The target is a putative nucleic-acid-binding termination protein from Cyanophyceae.

Target sequence (residues written without a prefix): MRIVRVYPEQKVSLDQGMGRSAYICPQAQCLNLAQKKKRLPRALKTDIPLEIYERLWQKLEYQEKMDK

Starting antibody Fv (heavy chain H: and light chain L:, each numbered sequentially): VH: QVQLQQSGGGLVQPGGSMKIFCAASGFPGGLARMDWVRQSPEKGLEWVAEINSYTETPETYYAESVKGRFTITRDDSKSRMSLQMNSLRAEDTGIYYCSGLHDFTFYWGQGTTVTVSS VL: DIQLTQTPLSLPVSLGDQASISCRSSQSVVNNNGVTFLHWYLQKPGQSPKLLIYKVSNRVSGVPDRFSGSGSGTDFTLKISSVEAEDLGVYFCSQDYDLMTFGGGTKLEIK

Every structure and outcome here is a computed view of the interface, not a laboratory measurement.

What happens with L:N32→W and L:Y97→T? In CDR-L1, L:N32 shares a backbone hydrogen bond with target D67 and touches K68, which L:Y97 in CDR-L3 also holds. The pair is predicted to be severely damaging, and the antibody can no longer be placed reliably. Its grip on the target's C-terminus may be disrupted, though either substitution could be responsible.

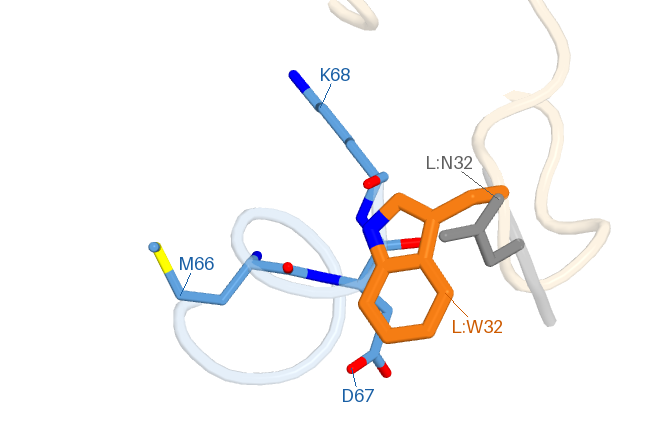
L:N32→W is overlaid on the parent's pose, with the old side chain gray, the new one orange, and target M66, D67 and K68 blue. Here and below, any dashes link polar atoms that lie close in one sampled model; some don't hold up in repeat predictions, and the text doesn't count them.

How do H:P28→R and L:V35→N fare? The CDR-H1 proline rests against target L50, and the CDR-L1 valine against E64. This candidate is expected to be a weaker binder. Its pose is uncertain, but polar replacements may suit these packing contacts poorly.

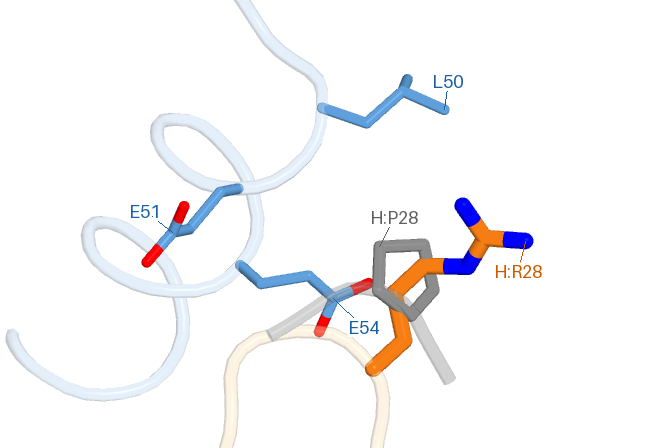
H:P28→R appears beside target L50, E51 and E54.

What about H:Y54→R with L:N32→H? The CDR-H2 tyrosine lies across target Q58, E61 and Y62, hydrogen-bonding to E61, while L:N32 meets D67 and K68. The substitutions are predicted to destabilize the complex greatly. No dependable pose emerges, perhaps because two separate contact patches are disturbed at once.

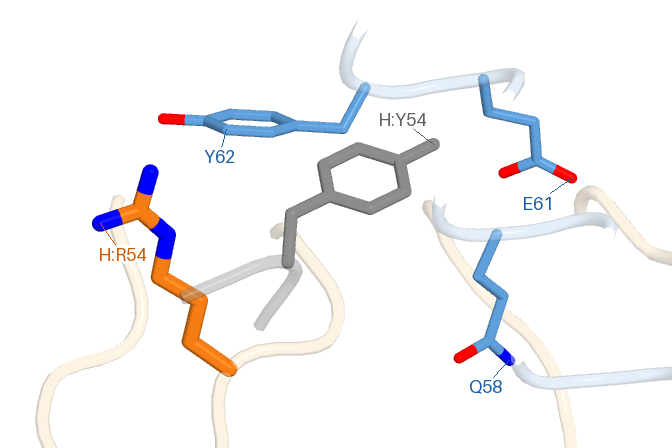
H:Y54→R is overlaid on the parent's pose near target Q58, E61 and Y62.

What do H:L31→I and H:Y54→F do? The CDR-H1 leucine only grazes target Q58, and the tyrosine has its hydrogen bond to E61. Together they are predicted to diminish binding. Phenylalanine lacks the tyrosine's hydroxyl, but with two substitutions and an uncertain pose, the cause stays open.

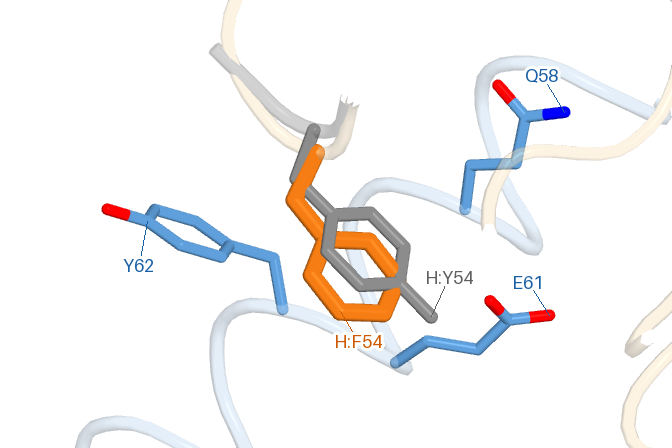
H:Y54→F is overlaid on the parent's pose beside target Q58, E61 and Y62.

What follows from H:D103→R? This CDR-H3 aspartate sits near target E54, another negative charge. The substitution is predicted to boost binding greatly, and the candidate becomes the parent. The pose shifts, and arginine forms a salt bridge with E54, lies against W57 and makes a backbone hydrogen bond to E61. Turning repulsion into attraction probably explains much of the gain.

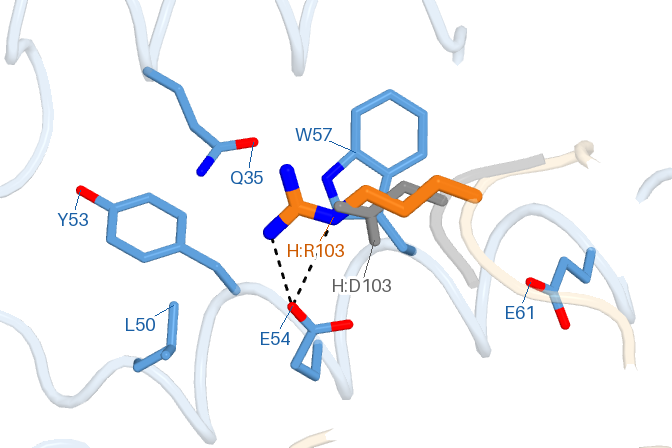
H:D103→R is shown among target Q35, E54, W57 and E61.

How does H:R103→N compare? The parent's arginine engages target E54, W57 and E61. Asparagine is predicted to be damaging. It keeps the W57 contact and the backbone bond to E61 but loses the salt bridge, suggesting that a neutral residue gives up a useful attraction.

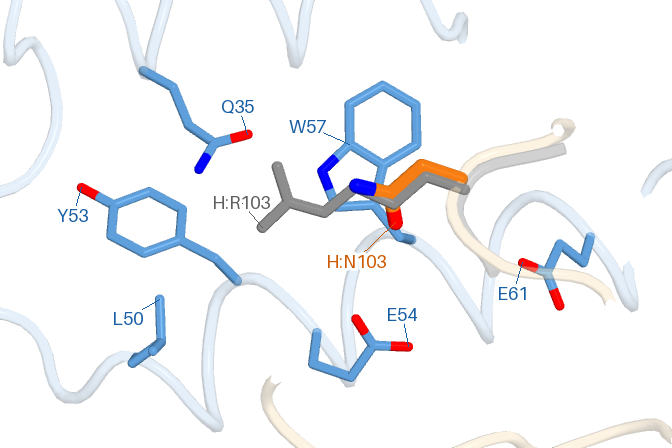
H:R103→N is shown with target Q35, E54, W57 and E61.

What is the effect of H:Y54→E? The tyrosine now touches target Y62 and hydrogen-bonds to E61. Glutamate is predicted to be tolerated, with no clear gain, so the parent stays. It contacts K59 and Y62, while the backbones of H:G30 and H:A32 gain hydrogen bonds to Q58, possibly offsetting the lost E61 bond.

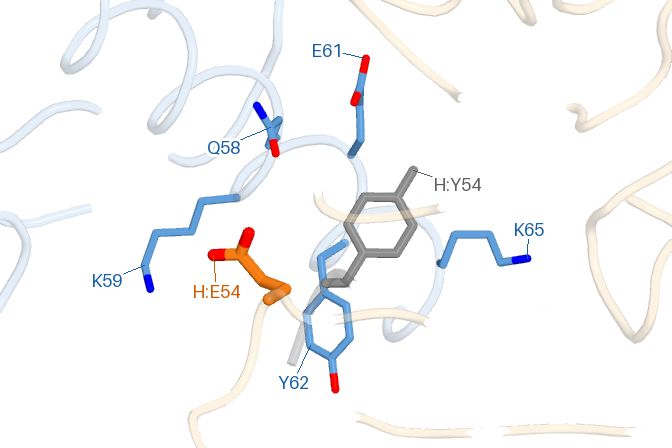
H:Y54→E appears with target Q58, K59, E61, Y62 and K65.

Where do H:P28→A and H:T105→L lead? The proline touches target L50, whereas H:T105 in CDR-H3 has no lasting target contact. The pair is predicted to stabilize the complex, and both are carried forward. Alanine still meets L50 and leucine finds no steady partner, but Q58 gains contacts with the H:G30 backbone and H:Y54. The loops may settle more favorably, though neither substitution can be credited alone.

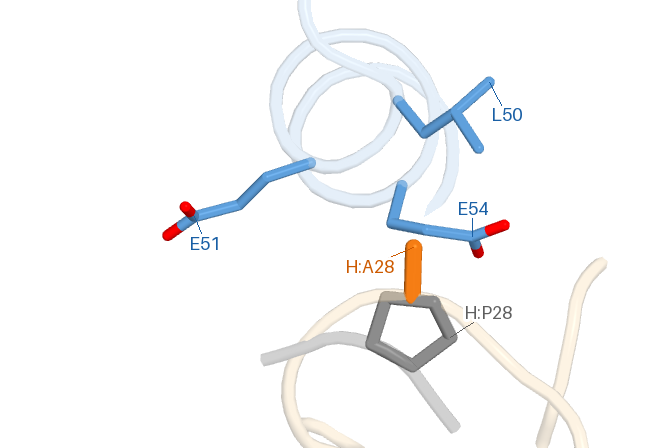
H:P28→A is drawn beside target L50, E51 and E54.

What comes of L:N32→D with L:F37→N? In CDR-L1, the asparagine hydrogen-bonds to target D67 and K68, and the phenylalanine leans on E64. Binding is predicted to be about unchanged, and neither is kept. L:D32 shares a backbone bond with K68 and L:N37 hydrogen-bonds to E64, while L:N31 loses its bond to the E64 backbone. Gains and losses seem to balance.

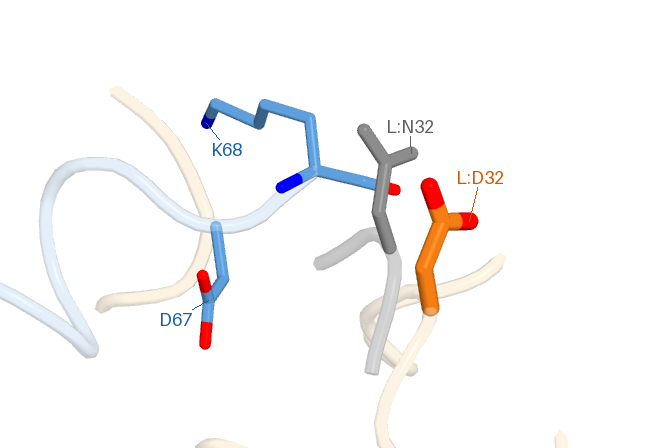
L:N32→D is drawn with target D67 and K68.

How does H:A32→I turn out? This small CDR-H1 residue sits against target Q58. The candidate is expected to be a weaker binder. Isoleucine still touches Q58, but H:G30 and H:Y54 lose their contacts with it, so the branched side chain probably crowds its neighbors away.

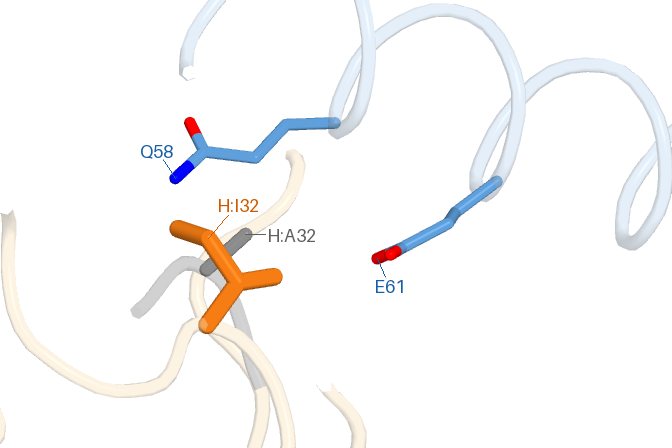
H:A32→I appears near target Q58 and E61.

And H:G30→L? The CDR-H1 glycine hydrogen-bonds to target Q58 through its backbone. The substitution is predicted to be advantageous and joins the parent. Leucine keeps that bond, H:Y54 reaches K65, H:F104 gains a backbone bond to E61, and H:R33 no longer sits near the like-charged K65. L:N32 trades its K68 contacts for another bond to D67. Since leucine adds no contact itself, the benefit looks indirect, perhaps through loop shape.

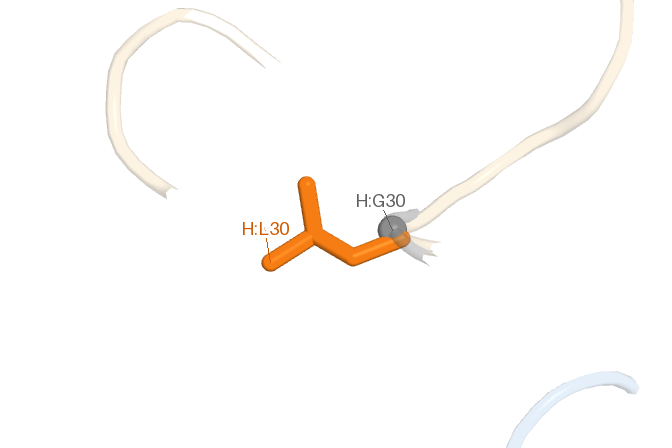
H:G30→L is shown with no target residue close enough to draw.

What results from H:T55→I and L:F37→T? The CDR-H2 threonine touches target Y62, and the phenylalanine spans E64 and K68. The pair is predicted to diminish binding sharply. Isoleucine has no steady contact, the new threonine only brushes E64, H:Y54 loses its E61 bond, and H:R33 again approaches K65. Losing packing on both chains is the likely cost.

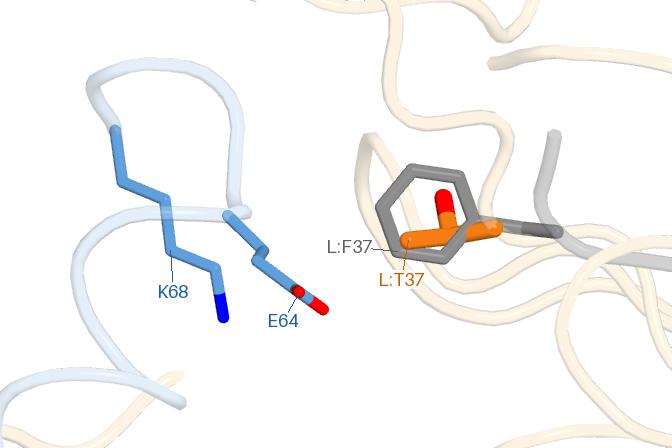
L:F37→T is shown beside target E64 and K68.

What if H:A28→L accompanies H:R103→P? Alanine touches target L50, while arginine holds E54, W57 and E61 and now also hydrogen-bonds to Q35. This candidate is expected to be a far weaker binder. Leucine meets E51 instead, and proline retains only W57. Proline has neither a charge nor a backbone NH, a plausible cause, although its effect is not isolated.

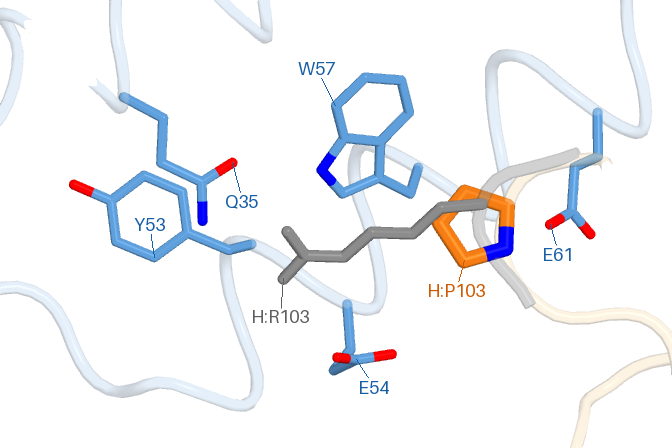
H:R103→P appears among target Q35, E54, W57 and E61.

How does the complex respond to H:H102→D? The CDR-H3 histidine touches target E54 and hydrogen-bonds to it. Aspartate is predicted to destabilize the complex. It merely grazes E61, and the neighboring H:R103 loses its salt bridge. Repulsion from E54 probably outweighs the new backbone bonds that H:A28 and H:G29 make to that residue.

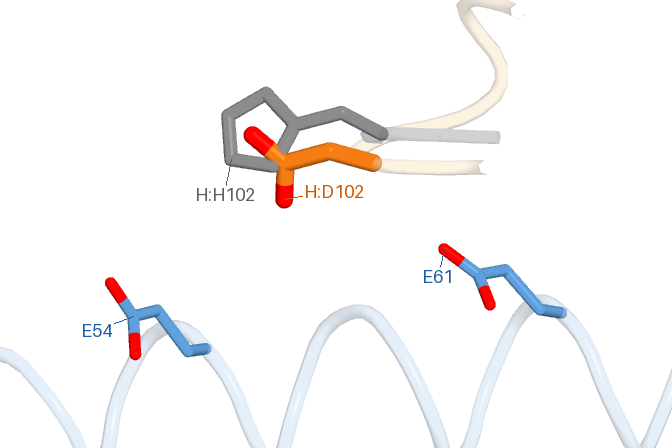
H:H102→D is drawn with target E54 and E61.

What does L:V29→L do? This CDR-L1 valine makes no consistent contact with the target. The substitution is predicted to be tolerated, leaving binding much the same, and is not kept. Leucine finds no steady partner either, which likely explains the indifference.

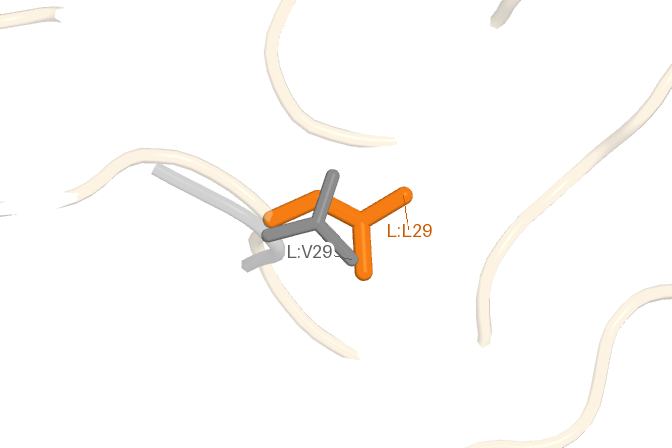
L:V29→L is shown with no target residue within drawing range.

How do H:R103→K and L:Y97→H perform? Arginine engages target Q35, E54, W57 and E61, and the tyrosine holds K68 by packing and a backbone bond. The pair is predicted to be damaging. Lysine keeps W57 and E61 but misses Q35 and E54, and histidine scarcely reaches K68. A new salt bridge from H:E50 to K65 apparently fails to compensate. Charge alone may not replace arginine's branched head, though either substitution could carry the cost.

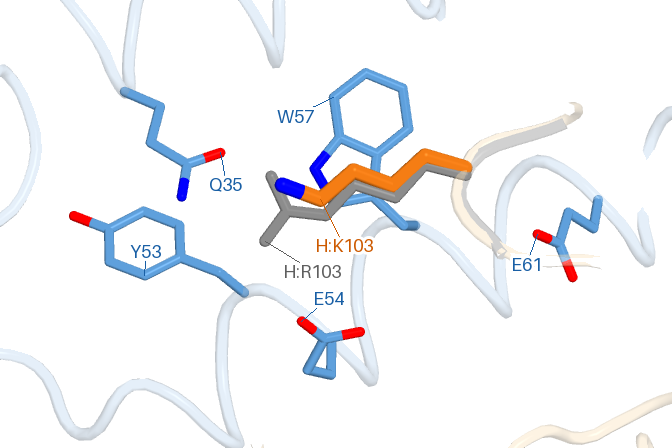
H:R103→K is drawn among target Q35, E54, W57 and E61.

What happens with H:L31→Q? The leucine makes only glancing contact with target Q58. Glutamine is predicted to diminish binding. Its own contact is just as faint and does not explain the result. Elsewhere, H:Y54 and H:H102 lose packing against K65 and E54 while other contacts form, so the leucine may help shape the loop.

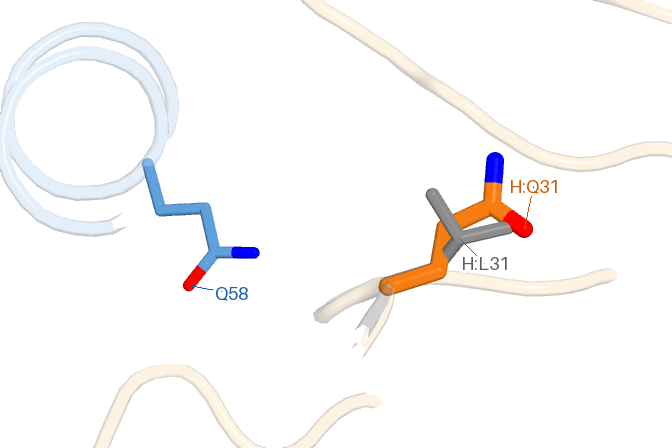
H:L31→Q appears beside target Q58.

What about H:R103→Y? The arginine bonds to target Q35, E54 and E61 and rests on W57. The candidate is expected to be a weaker binder. Tyrosine touches W57 and hydrogen-bonds to E54, but the salt bridge and the bonds to Q35 and E61 are gone. A neutral ring seems to supply only part of what arginine offers.

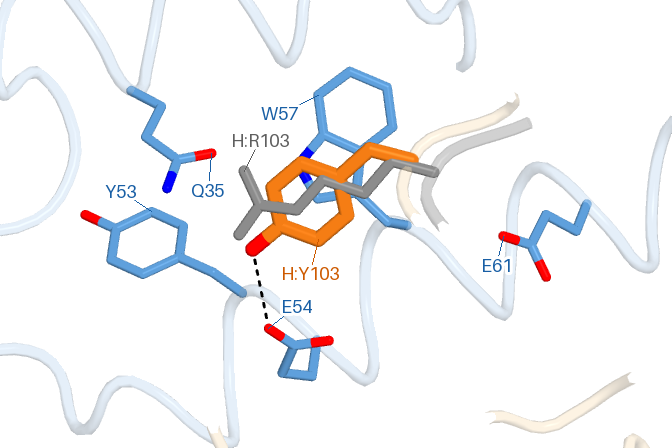
H:R103→Y is shown beside target Q35, E54, W57 and E61.

Which design comes out best overall? It carries H:P28→A, H:G30→L, H:D103→R and H:T105→L, with the light chain unchanged. Its interface is modelled with confidence, and it is expected to be a much stronger binder than the starting antibody.

Final sequence: VH: QVQLQQSGGGLVQPGGSMKIFCAASGFAGLLARMDWVRQSPEKGLEWVAEINSYTETPETYYAESVKGRFTITRDDSKSRMSLQMNSLRAEDTGIYYCSGLHRFLFYWGQGTTVTVSS VL: DIQLTQTPLSLPVSLGDQASISCRSSQSVVNNNGVTFLHWYLQKPGQSPKLLIYKVSNRVSGVPDRFSGSGSGTDFTLKISSVEAEDLGVYFCSQDYDLMTFGGGTKLEIK

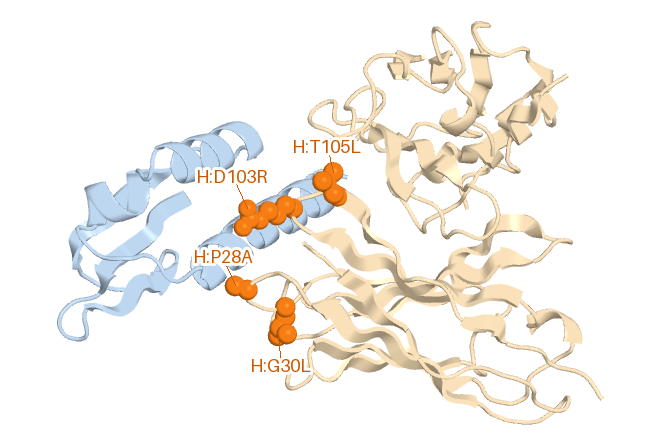
The whole final complex shows the target in pale blue, the binder in pale orange, and the substituted side chains as orange spheres.

What does this target want from a binder? The predictions favor, above all, a CDR-H3 suited to the acidic helix face bearing E54 and E61. Arginine at H:103 pairs with E54, covers W57 and reaches Q35, flanked by H:H102 as a hydrogen-bonding partner for E54 and the aromatic H:F104 against W57, L60, E61 and E64. Near Q58 they favor a small residue at H:32 and leucines at H:30 and H:31, while H:A28 and H:L105 are supported only as a pair. H:Y54 and H:T55 cover Y62, although glutamate is tolerated at H:54.

On the light chain, the predictions favor keeping the positive L:K55 against E64, the CDR-L1 asparagines around D67, and the aromatic L:F37 and L:Y97 beside K68, with the polar pair L:D32 and L:N37 tolerated. They disfavor aspartate at H:102 or H:103, every tested replacement of H:R103, added bulk at H:32, and combined substitutions that strip packing from both chains.